Replacements in an antibody Fv modelled against an archaeal MIP18 family-like protein

The target was a MIP18 family-like domain-containing protein from unclassified archaea.

Target sequence: MTLKDNIMDKLRNIVDPHLDENIVDAGLIKDVKADKGVVSIVFQPTSPYCPMVSYFTNEIEKSVKSLKGVKKLKIKIE

Starting Fv, numbered sequentially along each chain: VH: QVQLQESGPGLVAPSQSLSITCTVSGFSSSRDLDNWVRQPPGKGLEWLGMITRKGRTSYNSALKSRLSISKDNSKSQVFLKMNSLHTDDTARYYCARLNEIAMRYWGQGTTLTVSS VL: DIVLTQSPASLSASVGETVTITCRASGNIGSDLAWYQQKQGKSPQLLVYSASHLLDGVPSRFSGSGSGTQYSLKINSLQPEDFGSYYCQHLYFPGSTFGGGTKLEIK

Structure prediction before any mutation:
Amino acid sequence: MTLKDNIMDKLRNIVDPHLDENIVDAGLIKDVKADKGVVSIVFQPTSPYCPMVSYFTNEIEKSVKSLKGVKKLKIKIE
Amino acid sequence: QVQLQESGPGLVAPSQSLSITCTVSGFSSSRDLDNWVRQPPGKGLEWLGMITRKGRTSYNSALKSRLSISKDNSKSQVFLKMNSLHTDDTARYYCARLNEIAMRYWGQGTTLTVSS
Amino acid sequence: DIVLTQSPASLSASVGETVTITCRASGNIGSDLAWYQQKQGKSPQLLVYSASHLLDGVPSRFSGSGSGTQYSLKINSLQPEDFGSYYCQHLYFPGSTFGGGTKLEIK
């Protein structure tokens, strides 16, 4: 299992209640890159004014930083 | 266009159970979340819980042991059950729809009185 | 759980005055905050969402602001129809919470 695979597994535990689906299968994660412990994630919310954006970014950060091998995490919101 | 109508028993004795039905009519998004909120006479609003389209629930932590929310999508109905009623549960009970920004649509509410 | 502390609990003001109602969260809620007006005997009505966005049709004399743990609703040039109760609400996770409310009375 790659670091990227472990990141995707963590992200699948985060549910959007309006879509009633995890953020990966709902298509809200646009890109994930992991290279030498430097992780970047592109997250696209359903609306630019979605009140849940901070919740999602906090949950992504918490879940992904808990993984062994993650040295740095950047989350880009598009 | 979406309309919400609560119906319930009006008066219930202590220690009994409450069942309230919210009937949803008009056009609404499948992404809207069904919520229950109550308001005791002369007091503020208290969120009780919510349910997603597929039946995932979240409850007010202080009341969770007594609450159950369910729904029947084929009838456009949402149900609130509350066990072990106290006189403190006397309130107006609302259903409300949370769209992706806020609780945009509210029913008129139904009054529950818990009294001997 | 998030606790919303709303102040003042009650407020009297004259028509034409400007008032500010505050809502303090027990933790960072990331602008996940709405404001509602409730007239006597009526259901709550949405005014502001996402801390600062005014719902279409709400008079421009209403405005919301804040971030993190501190939020405010400001009403400029009070009108007689602004009498009622006002509630802030945190909408998502760990669960939804309302503030205790502010009763606004017009002198």

All structures and effects on binding described here were computed, not measured.

The first mutant combined VH L33→V with VL Y92→N and was predicted to be damaging. VH L33 had packed against the target's P17 and H18, while VL Y92 had hydrogen-bonded to H18 and leaned on P51 and M52. With both side chains shortened, no reliable pose emerged. The pair may have left H18 poorly enclosed, but neither replacement could be blamed individually, and the starting design remained the incumbent.

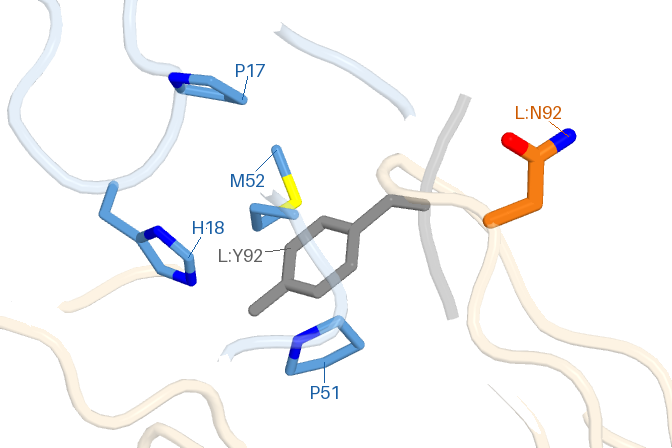
VL Y92→N beside target P17, H18, P51 and M52, with the old side chain gray, the new one orange and target residues blue. Each close-up shows one of several predicted models, with close polar atoms joined by dashes; the text counts only contacts that most of the models share.

VH R56→N together with VL D32→E was predicted to be tolerated. In CDR-H2, the arginine had lain against target V15 and formed a salt bridge and a backbone hydrogen bond with D20, whereas asparagine only grazed D20. In CDR-L1, the aspartate had touched just target P51, but glutamate extended along P51 to S54, hydrogen-bonding to the backbone of V53 and S54 and to the serine side chain. A gain on one side may have offset a loss on the other. Neither replacement was kept.

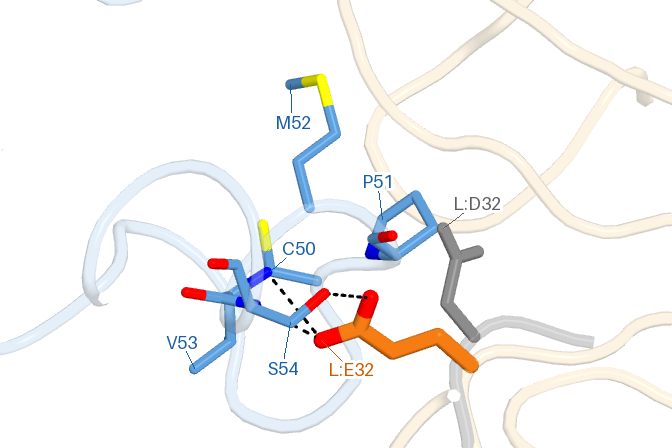
VL D32→E near target C50 through S54, with the old binder superimposed on the new pose.

On its own, VH L33→Y was predicted to be damaging. The leucine's packing against target P17 and H18 gave way to a complex that could not be placed with confidence. A tyrosine ring is plausibly too bulky for a spot so close to both residues, and the incumbent kept its leucine.

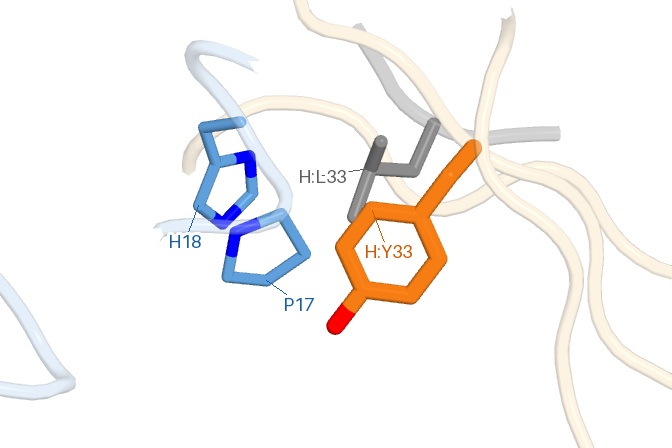
VH L33→Y with target P17 and H18.

The prediction for VH T52→I was also damaging. This CDR-H2 threonine had rested on target P17 and hydrogen-bonded to D20, and the mutant had no dependable pose. Isoleucine keeps the branched shape but puts hydrocarbon where a hydroxyl faced a carboxylate, which was probably part of the cost. Threonine stayed.

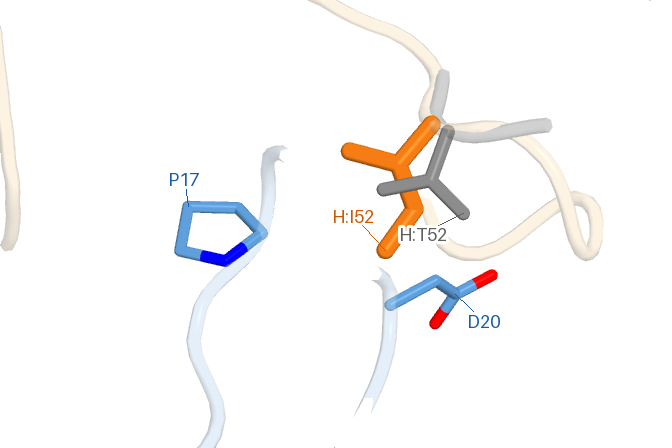
VH T52→I with target P17 and D20.

VL Y92→F was predicted to be tolerated. Removing the hydroxyl ended the hydrogen bond to target H18, and the ring no longer held steadily against H18, P51 or M52. Elsewhere, the backbone hydrogen bond from VH R31 to H18 was lost, one from VH N99 appeared, and VH T52 gained packing on target D20. The tyrosine's contacts thus seemed dispensable, but the incumbent was unchanged.

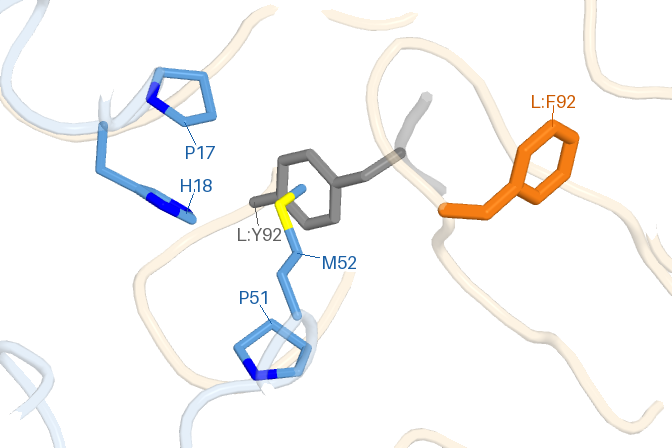
VL Y92→F with target P17, H18, P51 and M52.

In the framework, VL Y49→G was predicted to be advantageous, and this mutant became the incumbent. The VL tyrosine had only brushed the target's own Y49, and glycine made no consistent contact at all. The contacts did not explain the gain.

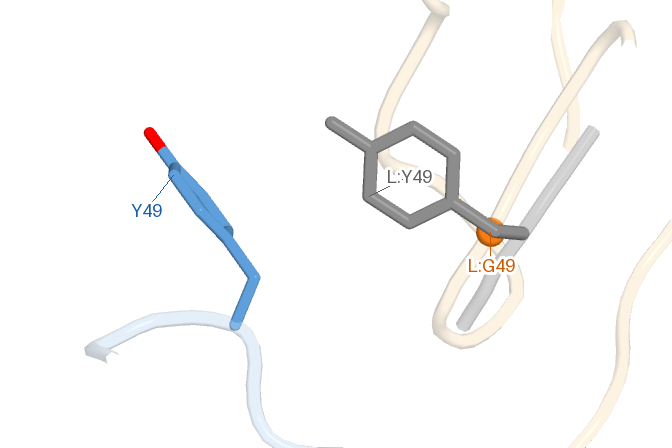
VL Y49→G beside the target's Y49.

VH I101→S was predicted to be severely damaging and was discarded. In the incumbent, this CDR-H3 isoleucine packed against target Y49, but with serine no credible pose was found. A small polar side chain would offer the aromatic ring little surface, and it might also support the CDR-H3 loop less well.

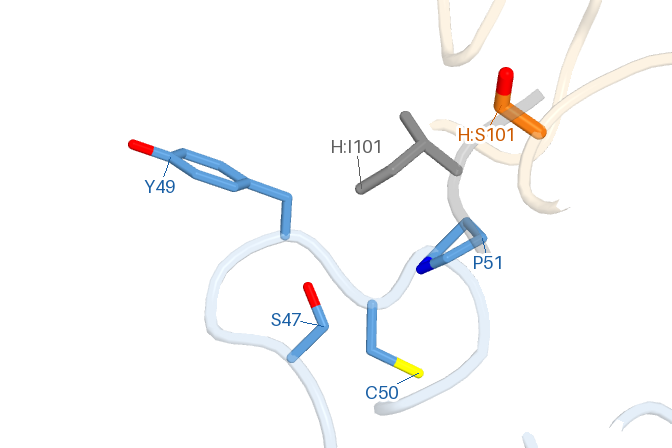
VH I101→S with target S47, Y49, C50 and P51.

Two adjacent CDR-L3 replacements, VL L91→I and VL Y92→W, were together predicted to be advantageous. The leucine had no stable target contact in the incumbent, whereas isoleucine packed on target M52. Tryptophan gave up the tyrosine's hydrogen bond to H18 and its packing on H18, P51 and M52, and merely skimmed M52 and Y55.

The surroundings shifted too. VL D32 gained packing on target M52 and a hydrogen bond to the V53 backbone, VH E100 moved from H18 to S47, and VH R31 lost its backbone hydrogen bond to H18. The Fv appeared to trade some of its hold on H18 for a closer fit around M52. The credit could not be divided, and both replacements passed into the new incumbent.

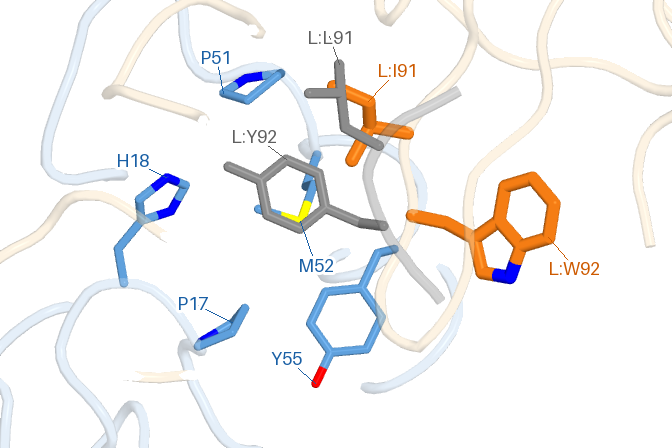
VL L91→I and VL Y92→W with target P17, H18, P51, M52 and Y55.

Pairing VH I101→F with VL F93→I was predicted to be severely damaging. VH I101 by then only grazed target Y49 and P51, while VL F93 packed against P17 and Y55. The mutant lacked a trustworthy pose and was dropped. Crowding in CDR-H3, loss of the ring in CDR-L3, or both could have been responsible.

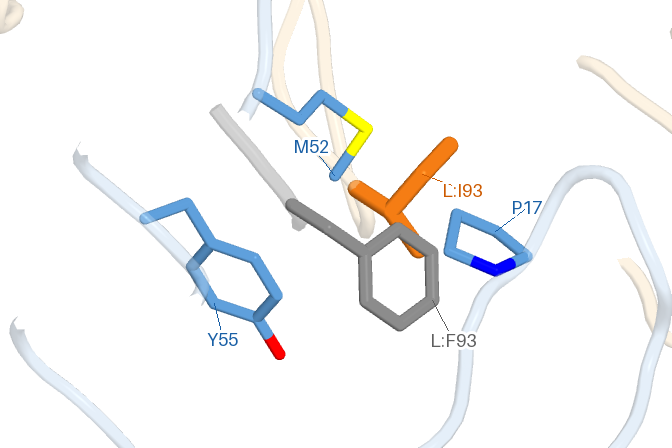
VL F93→I with target P17, M52 and Y55.

VH R53→W was predicted to be tolerated, with no real net change. Arginine and tryptophan alike made only glancing contact with target D20, which may be why such different chemistry mattered so little. VH E100 gained a backbone hydrogen bond to target S47, and VH L98 lost its packing on H18. The incumbent retained arginine.

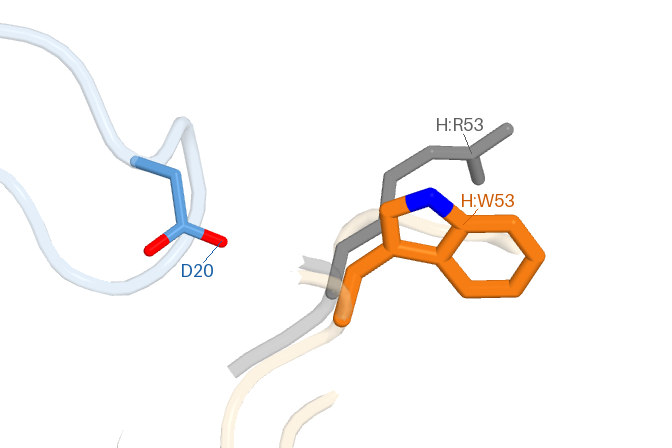
VH R53→W with target D20.

The reversion VL G49→Y was predicted to be advantageous and gave the next incumbent. Glycine had made no lasting contact, but the restored ring packed against target Y49, which it had only brushed in the starting design. Since removing this same tyrosine had earlier helped, its value seemed to depend on context. The intervening replacements at VL 91 and 92 may have seated the target so that the two rings could meet.

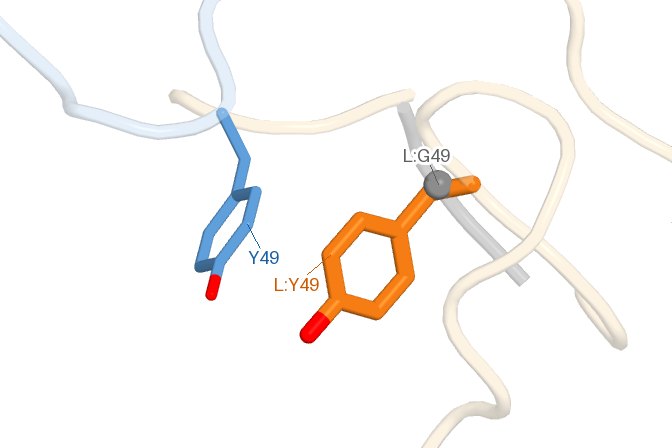
VL G49→Y beside the target's Y49.

For VL D32→M, the predicted effect was severely damaging. The aspartate now packed along target P51, M52 and V53 and hydrogen-bonded to the backbone of V53 and S54 and to the S54 side chain. Methionine yielded no convincing pose and was not adopted. V53 and S54 begin a helix, where exposed backbone amides welcome a carboxylate. Glutamate had made the same hydrogen bonds earlier, and methionine's inability to replace them was the likely problem.

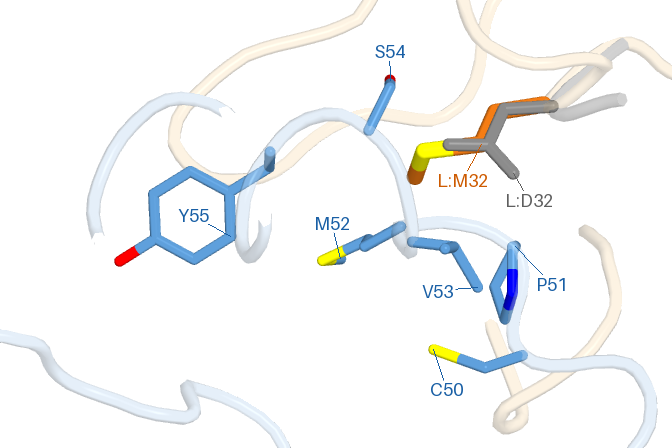
VL D32→M near target C50 through Y55, with the mutant superimposed on the earlier design's pose.

VH G55→Y was predicted to be damaging, so glycine remained. Neither residue did more than brush target D20, yet across the interface VL S50 lost its hydrogen bond to the backbone of target Y49. The local contacts offered no explanation, although glycine may permit a CDR-H2 turn that tyrosine strains.

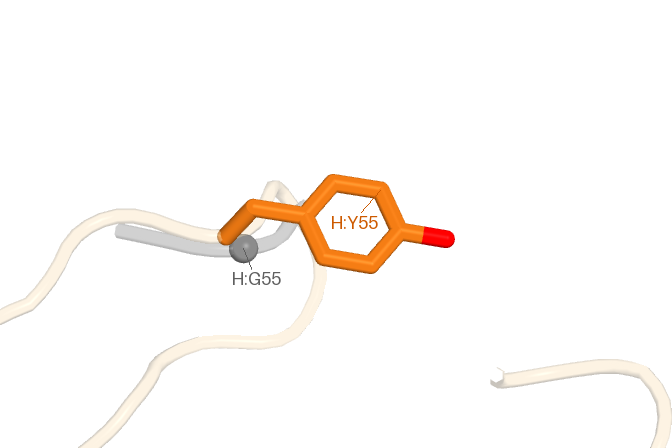
VH G55→Y, with no target residue close enough to be drawn.

The mutant carrying VH N99→I and VL S50→N was predicted to be severely damaging. VH N99 had lain just within reach of target H18 and P51, and VL S50 had hydrogen-bonded to the backbone of target Y49. No reliable pose remained, and both replacements were rejected. The longer asparagine may not have fitted the serine's bonding geometry, but its effect could not be separated from that of the CDR-H3 replacement.

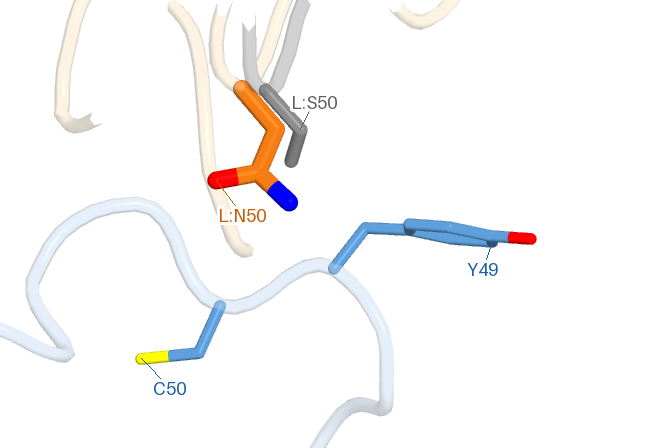
VL S50→N near target Y49 and C50, with the mutant superimposed on the earlier design's pose.

VL I91→V was likewise predicted to be severely damaging. Isoleucine had packed on target M52, and removing a single carbon left the complex without a well-defined pose. Valine may be too short to reach the methionine. As leucine had not engaged M52 in the earlier backgrounds either, shape seemed to matter as well as hydrophobicity. Isoleucine was kept.

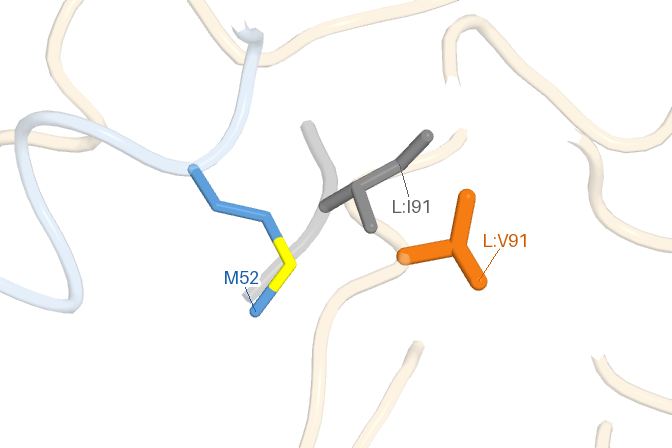
VL I91→V with target M52.

A severely damaging effect was predicted for VL F93→T. Phenylalanine had spanned target P17 and Y55, whereas threonine scarcely reached Y55. VL I91 picked up packing on target P51, but VL D32 lost M52 and VL S50 lost its hydrogen bond to the target Y49 backbone. This suggested that the ring, which stayed in the incumbent, steadied the wider interface, consistent with the poor showing of the earlier pair containing VL F93→I.

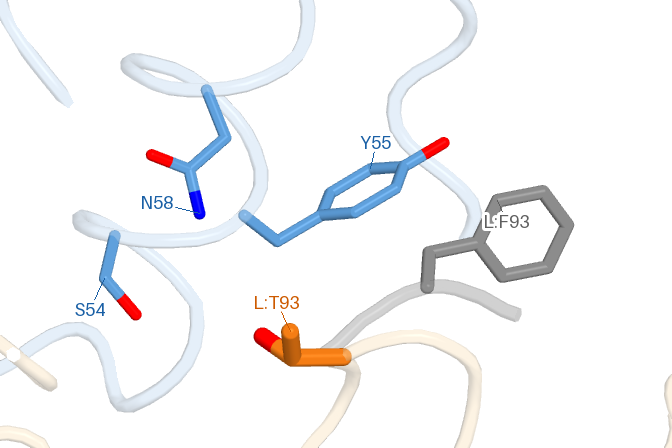
VL F93→T near target S54, Y55 and N58, with the old binder superimposed on the new pose.

VL I29→F was predicted to be severely damaging and was set aside. The isoleucine had made only marginal contact with target S54, too little to explain why the mutant had no reliable pose. This CDR-L1 position commonly points into the domain, so a larger ring may have distorted the loop that presents VL D32.

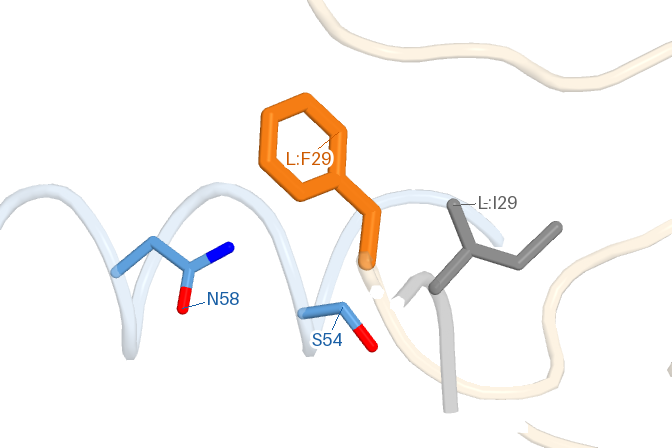
VL I29→F with target S54 and N58.

Together, VH T52→S and VL I91→H were predicted to be severely damaging, and the incumbent stood. The threonine had packed on target P17 and D20 and hydrogen-bonded to D20, while the isoleucine had packed on M52. The mutant could not be positioned with confidence. Serine keeps the hydroxyl but lacks the methyl, and histidine sets a polar ring beside methionine, so either could have contributed.

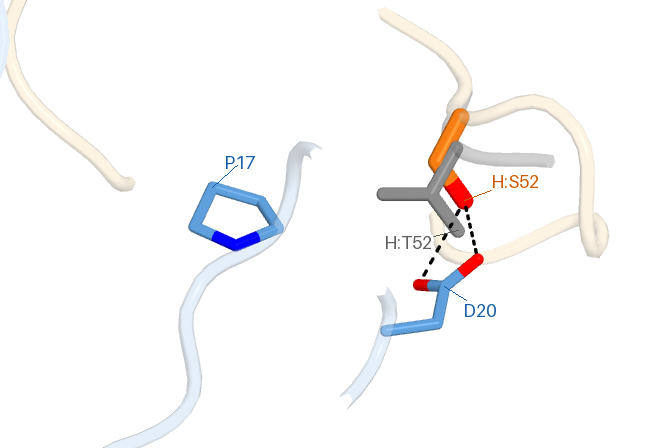
VH T52→S with target P17 and D20.

The best design overall was the incumbent obtained by restoring VL Y49. It differed from the start only by VL L91→I and VL Y92→W, and was predicted to bind far better, with moderate confidence in the modelled interface.

Final Fv: VH: QVQLQESGPGLVAPSQSLSITCTVSGFSSSRDLDNWVRQPPGKGLEWLGMITRKGRTSYNSALKSRLSISKDNSKSQVFLKMNSLHTDDTARYYCARLNEIAMRYWGQGTTLTVSS VL: DIVLTQSPASLSASVGETVTITCRASGNIGSDLAWYQQKQGKSPQLLVYSASHLLDGVPSRFSGSGSGTQYSLKINSLQPEDFGSYYCQHIWFPGSTFGGGTKLEIK

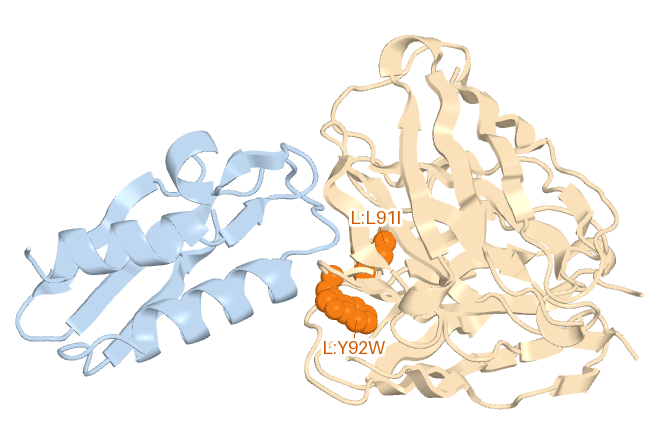
The whole final complex, with the target pale blue, the binder pale orange and side chains that differ from the start as orange spheres.

The predictions favored a binder that held two patches of this target at once. On the stretch from V15 to D20, they favored leucine at VH 33 against P17 and H18, and threonine at VH 52 offering a hydroxyl to D20. VH R56 added a salt bridge to D20, although its loss was tolerated alongside VL D32→E. On the stretch from Y49 to Y55, they favored a carboxylate at VL 32 for the start of the helix, and isoleucine at VL 91 against M52, accompanied by tryptophan at VL 92. Target Y49 was met by VL S50 at its backbone and, in this CDR-L3 setting, by the ring of VL Y49. Phenylalanine at VL 93 linked the patches through P17 and Y55.

The predictions argued against hydrophobic replacements for the hydrogen-bonding VL D32 and VH T52, against shrinking VL I91, VL F93 or VH I101, and against aromatic bulk at VH 33, VH 55 or VL 29. The clearest latitude lay at VH 53 and among the aromatic residues at VL 92.